# Swapping side chains on a minibinder against an N-acyl amino acid synthase

The target was an N-acyl amino acid synthase of the PEP-CTERM/exosortase system from Geobacteraceae. Its binding site was largely helical, with a hydrophobic patch bordered by charged side chains. All structures and binding effects described here came from computation rather than experiment.

Target sequence: MYFDFMRISKDSPLIEDVYKLRYKVYCDEWGFERPEDHSGRREVDKYDPFSSHFGAIRKDSGQLIGTIRVIGFSDQGFPIEEHSTFSVDLSYLDRAKVGEISRLAVSKEYRRRLADKIMLDGQEYTPDLERRFQEERRRTDHDIVLGLYSCIYQECLETGLTHLYAVMADGLQFLLRRAGVLFQRIGPTVEYHGKRTPYLLTVDETMDHMAGKNPELYKLFLARAAERVSDGASGRSLRG

Starting minibinder, 76 residues: MNDDLLDKAFLNALFAMLANGDDDDEEFEFYDEDDDVYVRVKQKPYTDDDGNEKVVFYFYFETPDGGTIEVERYPD

A model of the two together, with the target as the first chain:
Amino acid sequence: MYFDFMRISKDSPLIEDVYKLRYKVYCDEWGFERPEDHSGRREVDKYDPFSSHFGAIRKDSGQLIGTIRVIGFSDQGFPIEEHSTFSVDLSYLDRAKVGEISRLAVSKEYRRRLADKIMLDGQEYTPDLERRFQEERRRTDHDIVLGLYSCIYQECLETGLTHLYAVMADGLQFLLRRAGVLFQRIGPTVEYHGKRTPYLLTVDETMDHMAGKNPELYKLFLARAAERVSDGASGRSLRG
Amino acid sequence: MNDDLLDKAFLNALFAMLANGDDDDEEFEFYDEDDDVYVRVKQKPYTDDDGNEKVVFYFYFETPDGGTIEVERYPD
């Protein structure tokens, strides 16, 4: 286990690293956000003050290498309500128990698709080295993403969130559904940084379904959620 | 086709899209060391009979003999 996963409070020194990592991924690398809209090389929006932020932290250095955000209910509403049209009746939702997942960002060094490029640019190539590097990359990006999503589940348990909004490409929703994660379409696809469809996940329904559909992934997900480091304003870690 | 291999390919595709972005035009590749197979993954958009936009996934498994096995999966 190379990483700790934790909630990053607004008074943590790590919160600036969250905004800087988001800038590197969303502005520099993907171009989903314009650099001129985000001064100081920090990707921040009006929802961040009302959000919970989570991080994947390298144990050996304390470096933030991954992050994800859950936007909580506030007078600002949710970005999904601003940018999407809903085609289903959602009046049954208690909006105070709804969150919106957004801003998943993983450091370039830990993403599988860049592994071969890095190896060729700075390392003597051998078949054995390539095989070991690819295996390490596969395990590492699975660990980071699983840990970050498990933080969200633990947050739902601690705060009583019952539902999660998300916008995503339909291909990602397809893969999530096959893995047992049930995001239901709640409106038409829109063009916003590519094609994005609004989805709703019911927390208890998804956990029950995942347990039946993909019990191995379910067990890993629960184990990672149980390993989340307690939120500490002073950086204190309770358990590893 | 081995169902375990296809299930692993789906999970690898899932984590790759979560970590690297979910653009529906994106293609990616990975090597499965356990089964010694190279896998390419593509997605293609389509519109169903109700007018809903969806995607179909294509998995291309390069076999040890140099052949390619194509598996397609629709969302339903």
């Amino acid at each position: 286990m190379y990483f700790d996963f934790m909630r990053i409070s607004k008074d943590s020194p790590l919160i600036e690293d969250v905004y800087k990592l988001r800038y590197k991924v969303y502005c520099d690398e993907w171009g989903f956000e314009r650099p001129e809209d985000h001064s100081g090389r920090r990707e921040v929006d009006k929802y961040d003050p009302f959000s919970s932020h989570f991080g994947a932290i390298r144990k050996d250095s304390g470096q933030l290498i991954g992050t994800i955000r859950v936007i909580g209910f506030s007078d600002q509403g949710f970005p999904i309500e601003e940018h999407s049209t809903f085609s289903v009746d959602l009046s049954y939702l208690d909006r105070a128990k709804v969150g919106e997942i957004s801003r998943l960002a993983v450091s370039k060094e830990y993403r599988r698709r860049l592994a071969d490029k890095i190896m060729l640019d700075g390392q003597e190539y051998t078949p054995d080295l390539e095989r070991r590097f690819q295996e390490e990359r596969r395990r590492t990006d699975h660990d980071i993403v699983l840990g970050l999503y498990s933080c969200i589940y633990q947050e739902c348990l601690e705060t009583g969130l019952t539902h999660l909004y998300a916008v995503m490409a339909d291909g990602l929703q397809f893969l999530l559904r096959r893995a047992g994660v049930l995001f239901q379409r709640i409106g038409p696809t829109v063009e916003y940084h590519g094609k994005r469809t609004p989805y709703l996940l019911t927390v208890d329904e998804t956990m029950d379904h995942m347990a039946g559909k993909n019990p191995e992934l379910y067990k890993l997900f629960l184990a990672r959620a149980a390993e989340r480091v307690s939120d500490g304003a002073s950086g204190r870690s309770l358990r590893g | 086709m081995n169902d375990d291999l296809l299930d692993k390919a789906f999970l690898n595709a899932l984590f790759a899209m979560l970590a690297n972005g979910d653009d529906d035009d994106e293609e990616f590749e990975f090597y499965d060391e356990d089964d010694d197979v190279y896998v390419r993954v593509k997605q293609k958009p389509y519109t169903d009979d109700d007018g809903n936009e969806k995607v179909v996934f294509y998995f291309y498994f390069e076999t040890p003999d140099g052949g390619t096995i194509e598996v397609e999966r629709y969302p339903d």

The binder's first helix laid F10, L14, F15, M17 and L18 across a target surface that included V145, Y149, L172, F174 and L175. Beside it, V55 and F57 of the binder's third strand covered target G171. Each design was compared with the parent sequence, meaning the highest-ranking one at that point.

## D23E

This swap was predicted to be beneficial. In the loop after the binder's first helix, D23 had made no lasting contact. Glutamate lay against target M168, A169 and L172, hydrogen-bonded to the A169 backbone and formed a salt bridge with R196. Binder D24 also paired with R196, while D22 let go of it. The extra methylene probably gave the carboxylate the reach it needed, and E23 entered the parent sequence.

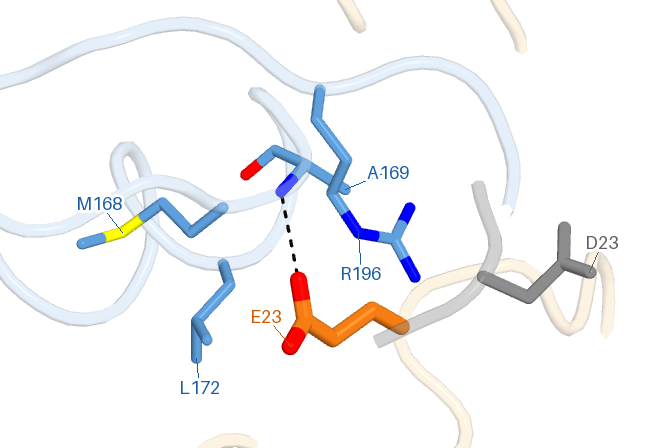
D23E beside target M168, A169, L172 and R196, with the old side chain gray, the new one orange and target residues blue. The close-ups each come from a single predicted structure, whose polar contacts are dashed; only those that persist from model to model count as bonds in the text.

## D24E, E33F and Y74S

The design with these loop swaps ranked lower. At binder position 24, glutamate gave up the salt bridge to target R196 and only brushed K195. Binder E33 had rested against target E135, acid beside acid, and hydrogen-bonded to it through the backbone. F33 spread over R131, Q134 and E135 but lacked that bond. Position 74 grazed target F174 as either tyrosine or serine. The lost polar contacts may have outweighed the new packing, though no swap could be blamed individually.

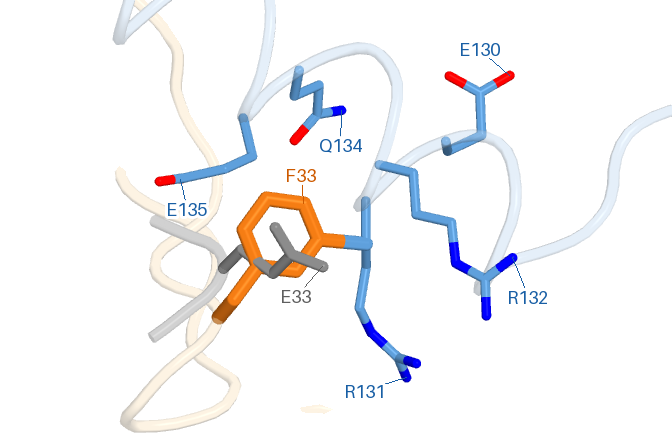
E33F with target E130, R131, R132, Q134 and E135.

## D7Y, D34W and V55Q

Together, these swaps were predicted to be severely damaging. The binder could not be placed reliably, so only the old contacts offered clues. Its helix residue D7 had paired with target R178, loop residue D34 had paired with R139 while lying near E135, and strand residue V55 had covered D170 and G171. Removing the acids and putting an amide in a close-packed spot could each have contributed.

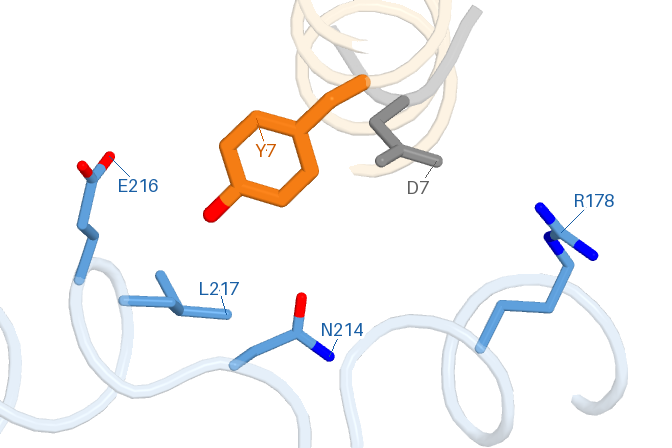
D7Y with target R178, N214, E216 and L217.

## F15V, D24Y and E33Y

This combination was predicted to be deleterious. On the binder's helix, F15 had lain against target H142, V145 and L146, whereas the shorter valine touched D141, H142 and V145 and missed L146. Binder Y24 exchanged the R196 salt bridge for packing against A169, and Y33 stayed on E135 without the backbone hydrogen bond. Binder E23 also lost its hold on A169's backbone and on L172. Any of these losses might have mattered.

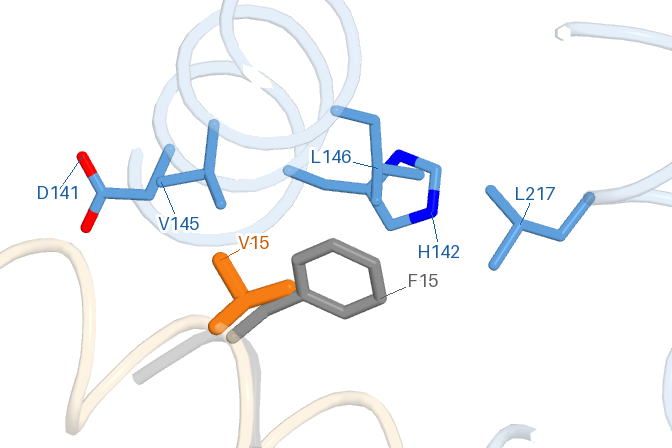
F15V with target D141, H142, V145, L146 and L217.

## L6D, N12R and E33D

The parent sequence outranked this design. On the binder's helix, D6 gained a salt bridge with target R178, which leucine had only skimmed. However, N12 had packed and hydrogen-bonded with R138, and arginine made no persistent contact, perhaps repelled by that positive neighbor. Binder D33 left E135 for R138, and binder D76 lost its pairing with R177. The new salt bridge apparently did not compensate.

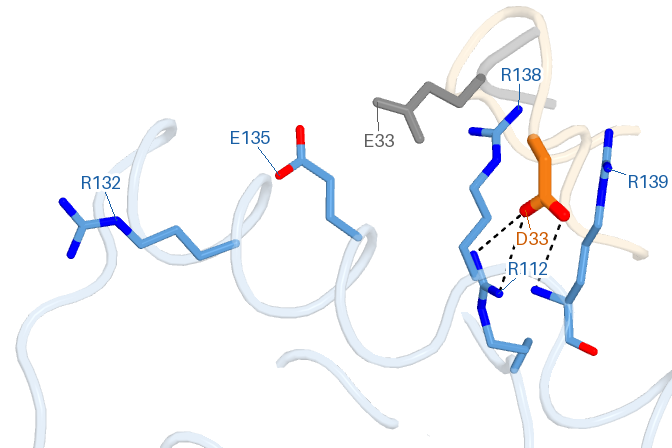
E33D with target R112, R132, E135, R138 and R139.

## E33G

On its own, E33G was predicted to be strongly deleterious. Glycine lost both the packing and the backbone hydrogen bond to target E135, and farther away binder E23 lost its bond to A169 and its contact with L172. Relieving the acid-acid repulsion was evidently not enough. Glycine probably left the loop too flexible to present its backbone to the target helix.

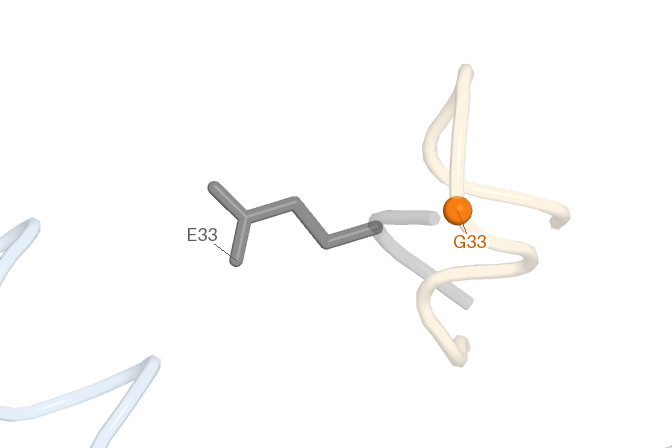
E33G, with the old binder laid onto the new pose and no target residue near enough to draw.

## E23N

Asparagine at binder position 23 ranked lower. It kept none of glutamate's contacts with target M168, A169, L172 and R196. Binder D22 stepped in at A169, L172 and R196, much as in the starting design, and D24 lost its salt bridge. Since aspartate had also failed to engage from position 23, length seemed important, whatever charge added.

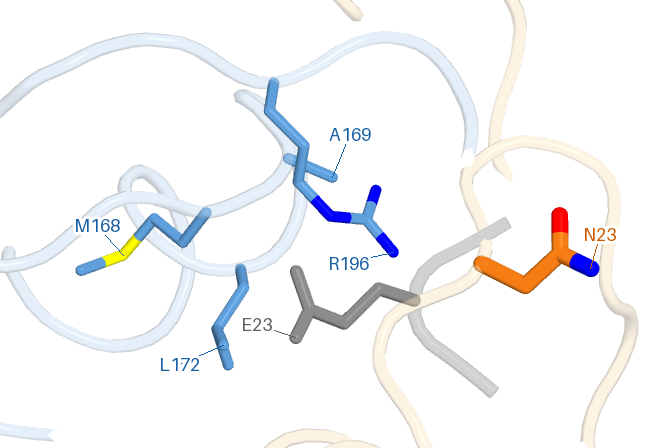
E23N with target M168, A169, L172 and R196.

## F15Q, L18I and F57Q

This design ranked far lower, and no trustworthy arrangement of the complex emerged. In the parent sequence, binder F15 had covered target H142, V145 and L146, L18 had nestled among L104, V145, Y149 and L172, and F57 had lain over G171, F174 and L175. Glutamines would have brought polar groups onto these largely hydrophobic surfaces, and isoleucine branches closer to the helix backbone than leucine. Their separate effects remained unknown.

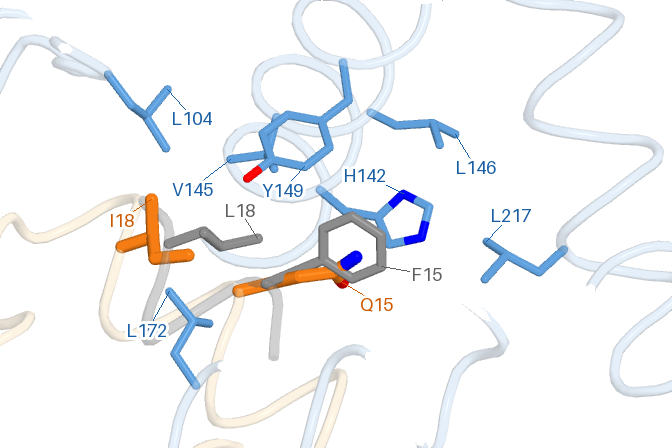
F15Q and L18I, laid onto the earlier design's pose, with target L104, H142, V145, L146, Y149, L172 and L217.

## N20D, E33A and R73E

These swaps were predicted to be advantageous as a set. At the end of the binder's helix, N20 had hydrogen-bonded to target R111, and aspartate formed salt bridges with both K108 and R111. Binder A33 kept the packing and backbone hydrogen bond to E135 without the opposing acid. On the binder's fourth strand, E73 removed a positive charge near target R178, although it only grazed F174. Better charge matching plausibly explained the gain, and all three swaps were carried forward.

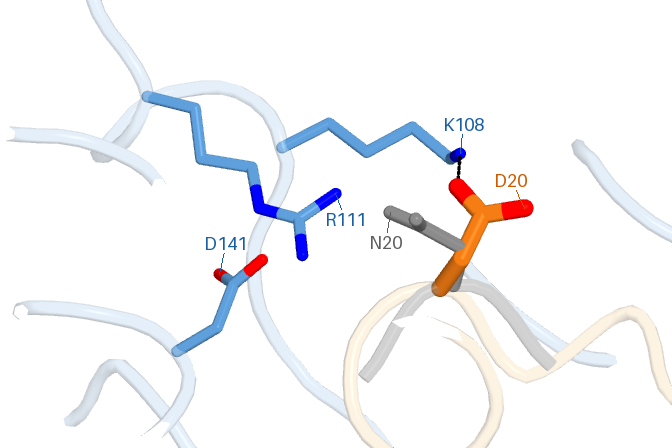
N20D with target K108, R111 and D141.

## L18W, Q43V and P75K

A large drop in rank followed these swaps. Binder W18 still touched target V145, Y149 and L172, but traded L104 for L176, suggesting that the bulky indole sat differently in the pocket. Near the binder's C-terminus, K75 lost proline's packing against F174 and came faintly into contact with the positive R177. Position 43, on the second strand, remained marginal to G171. Binder N12 and E53 also lost their partners, R138 and K195, so the disturbance was widespread and hard to assign.

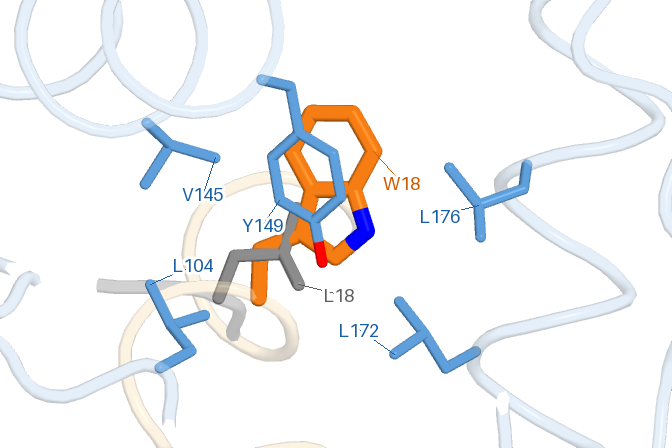
L18W with target L104, V145, Y149, L172 and L176.

## D25A, V55I and E73V

This design ranked higher and became the parent sequence. Binder I55 covered target D170 and G171 as valine had, perhaps more fully with its extra carbon. V73 lightly touched F174 and R178, and loop position 25 stayed off the target as either residue. Elsewhere, binder D22 settled against W30 and D76 regained R177. These modest changes did not reveal which swap helped.

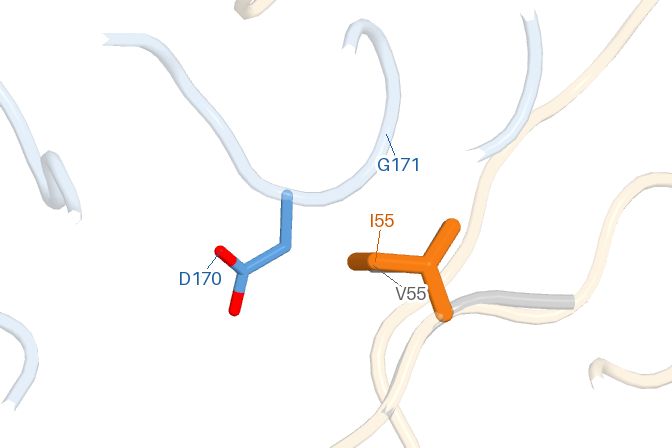
V55I with target D170 and G171.

## G21N

G21N was predicted to be neutral. Glycine, just past the binder's helix, had only skimmed target W30. Asparagine packed against V25 and hydrogen-bonded to Y26 and the L104 backbone, while its own backbone bonded to W30. The added contacts did not explain the unchanged rank, though the cost of taking an amide out of water may have offset them. G21 was retained.

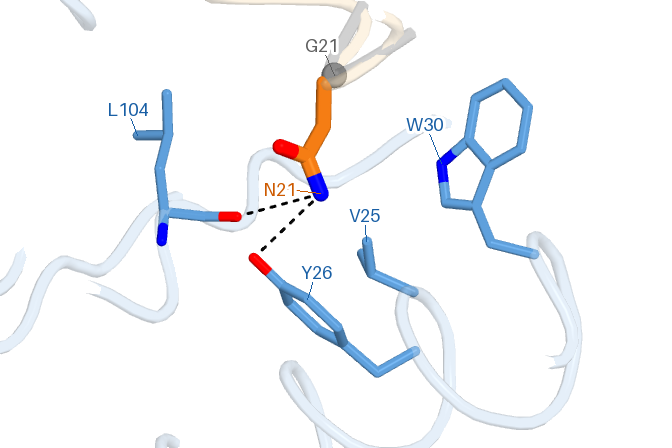
G21N with target V25, Y26, W30 and L104.

## Y38Q

The predictions rated Y38Q as tolerated, with no real gain. On the binder's second strand, tyrosine's packing against target R131 gave way to a hydrogen bond with Q134, and binder Y31 gained a backbone bond to Q134 too. The exchange looked roughly even, and Y38 stayed.

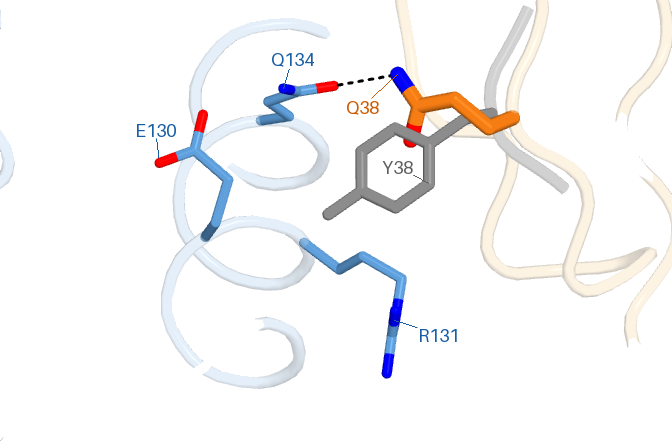
Y38Q with target E130, R131 and Q134.

## E53Q

This swap ranked level with the parent sequence and was not kept. On the binder's third strand, glutamine lost the salt bridge to target K195 and merely brushed D170. That pairing probably contributed little, as is common where water competes for the charges.

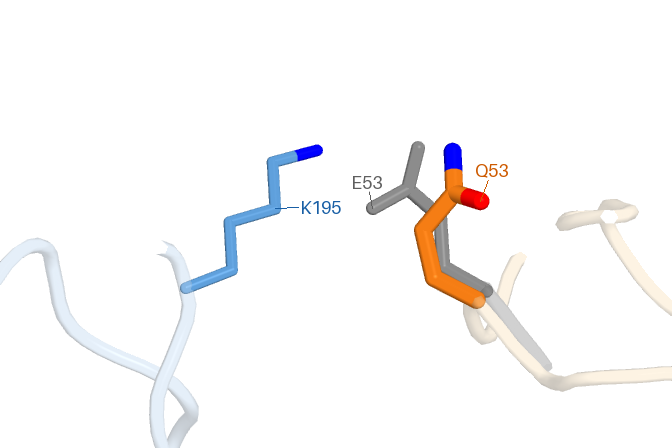
E53Q with target K195.

## F15L

Leucine at binder position 15 was predicted to be neutral. It covered target H142, V145 and L146 just as phenylalanine had, including the L146 that valine missed, although binder E53 lost K195. Hydrophobic reach therefore seemed to matter more than an aromatic ring. F15 remained.

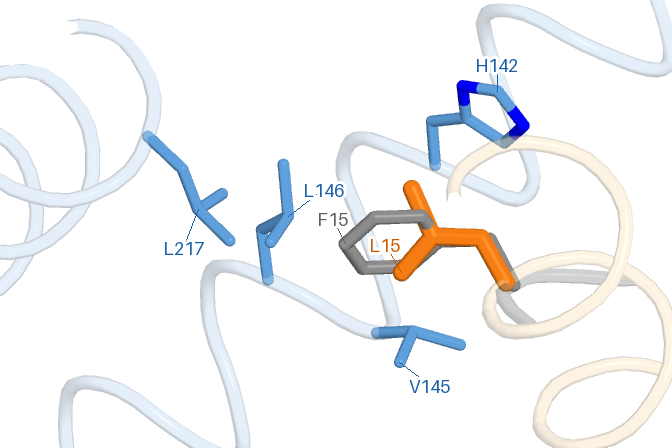
F15L with target H142, V145, L146 and L217.

## The final design

The best design carried N20D, D23E, D25A, E33A, V55I and R73V. It ranked far above the start, with a confidently predicted interface.

Final sequence: MNDDLLDKAFLNALFAMLADGDEDAEEFEFYDADDDVYVRVKQKPYTDDDGNEKIVFYFYFETPDGGTIEVEVYPD

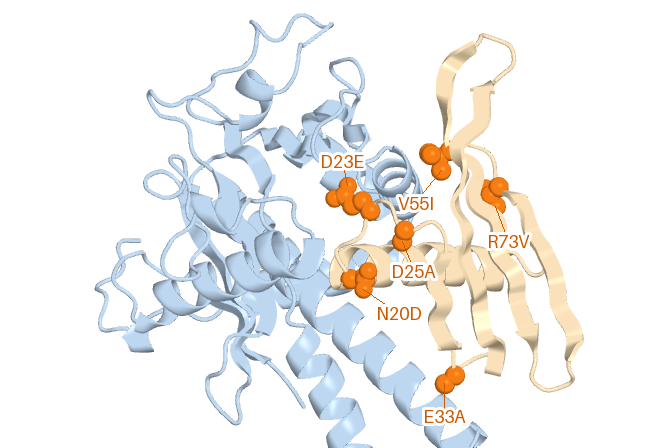
The final complex, with the target pale blue, the binder pale orange and side chains that differ from the start as orange spheres.

## What this target wants from a binder

The predictions favored a hydrophobic core of binder F10, L14, F15, M17 and L18, flanked by I55 and F57 over target G171. Leucine served as well as phenylalanine at 15. Designs with polar residues at 15, 55 or 57, or with isoleucine or tryptophan at 18, fared badly, though always alongside other swaps.

Around that core, the predictions favored acids facing the target's basic residues. The clearest case was binder E23, long enough to reach A169 and R196. D20 by K108 and R111, D24 by R196 and D7 by R178 fitted the pattern on less direct evidence, while the charge on E53 was dispensable.

At binder position 33, the favored residues preserved the backbone hydrogen bond to target E135, as alanine did without an opposing charge. The predictions argued against glycine there, against shortening E23 and, more tentatively, against positive side chains near target R138, R177 and R178.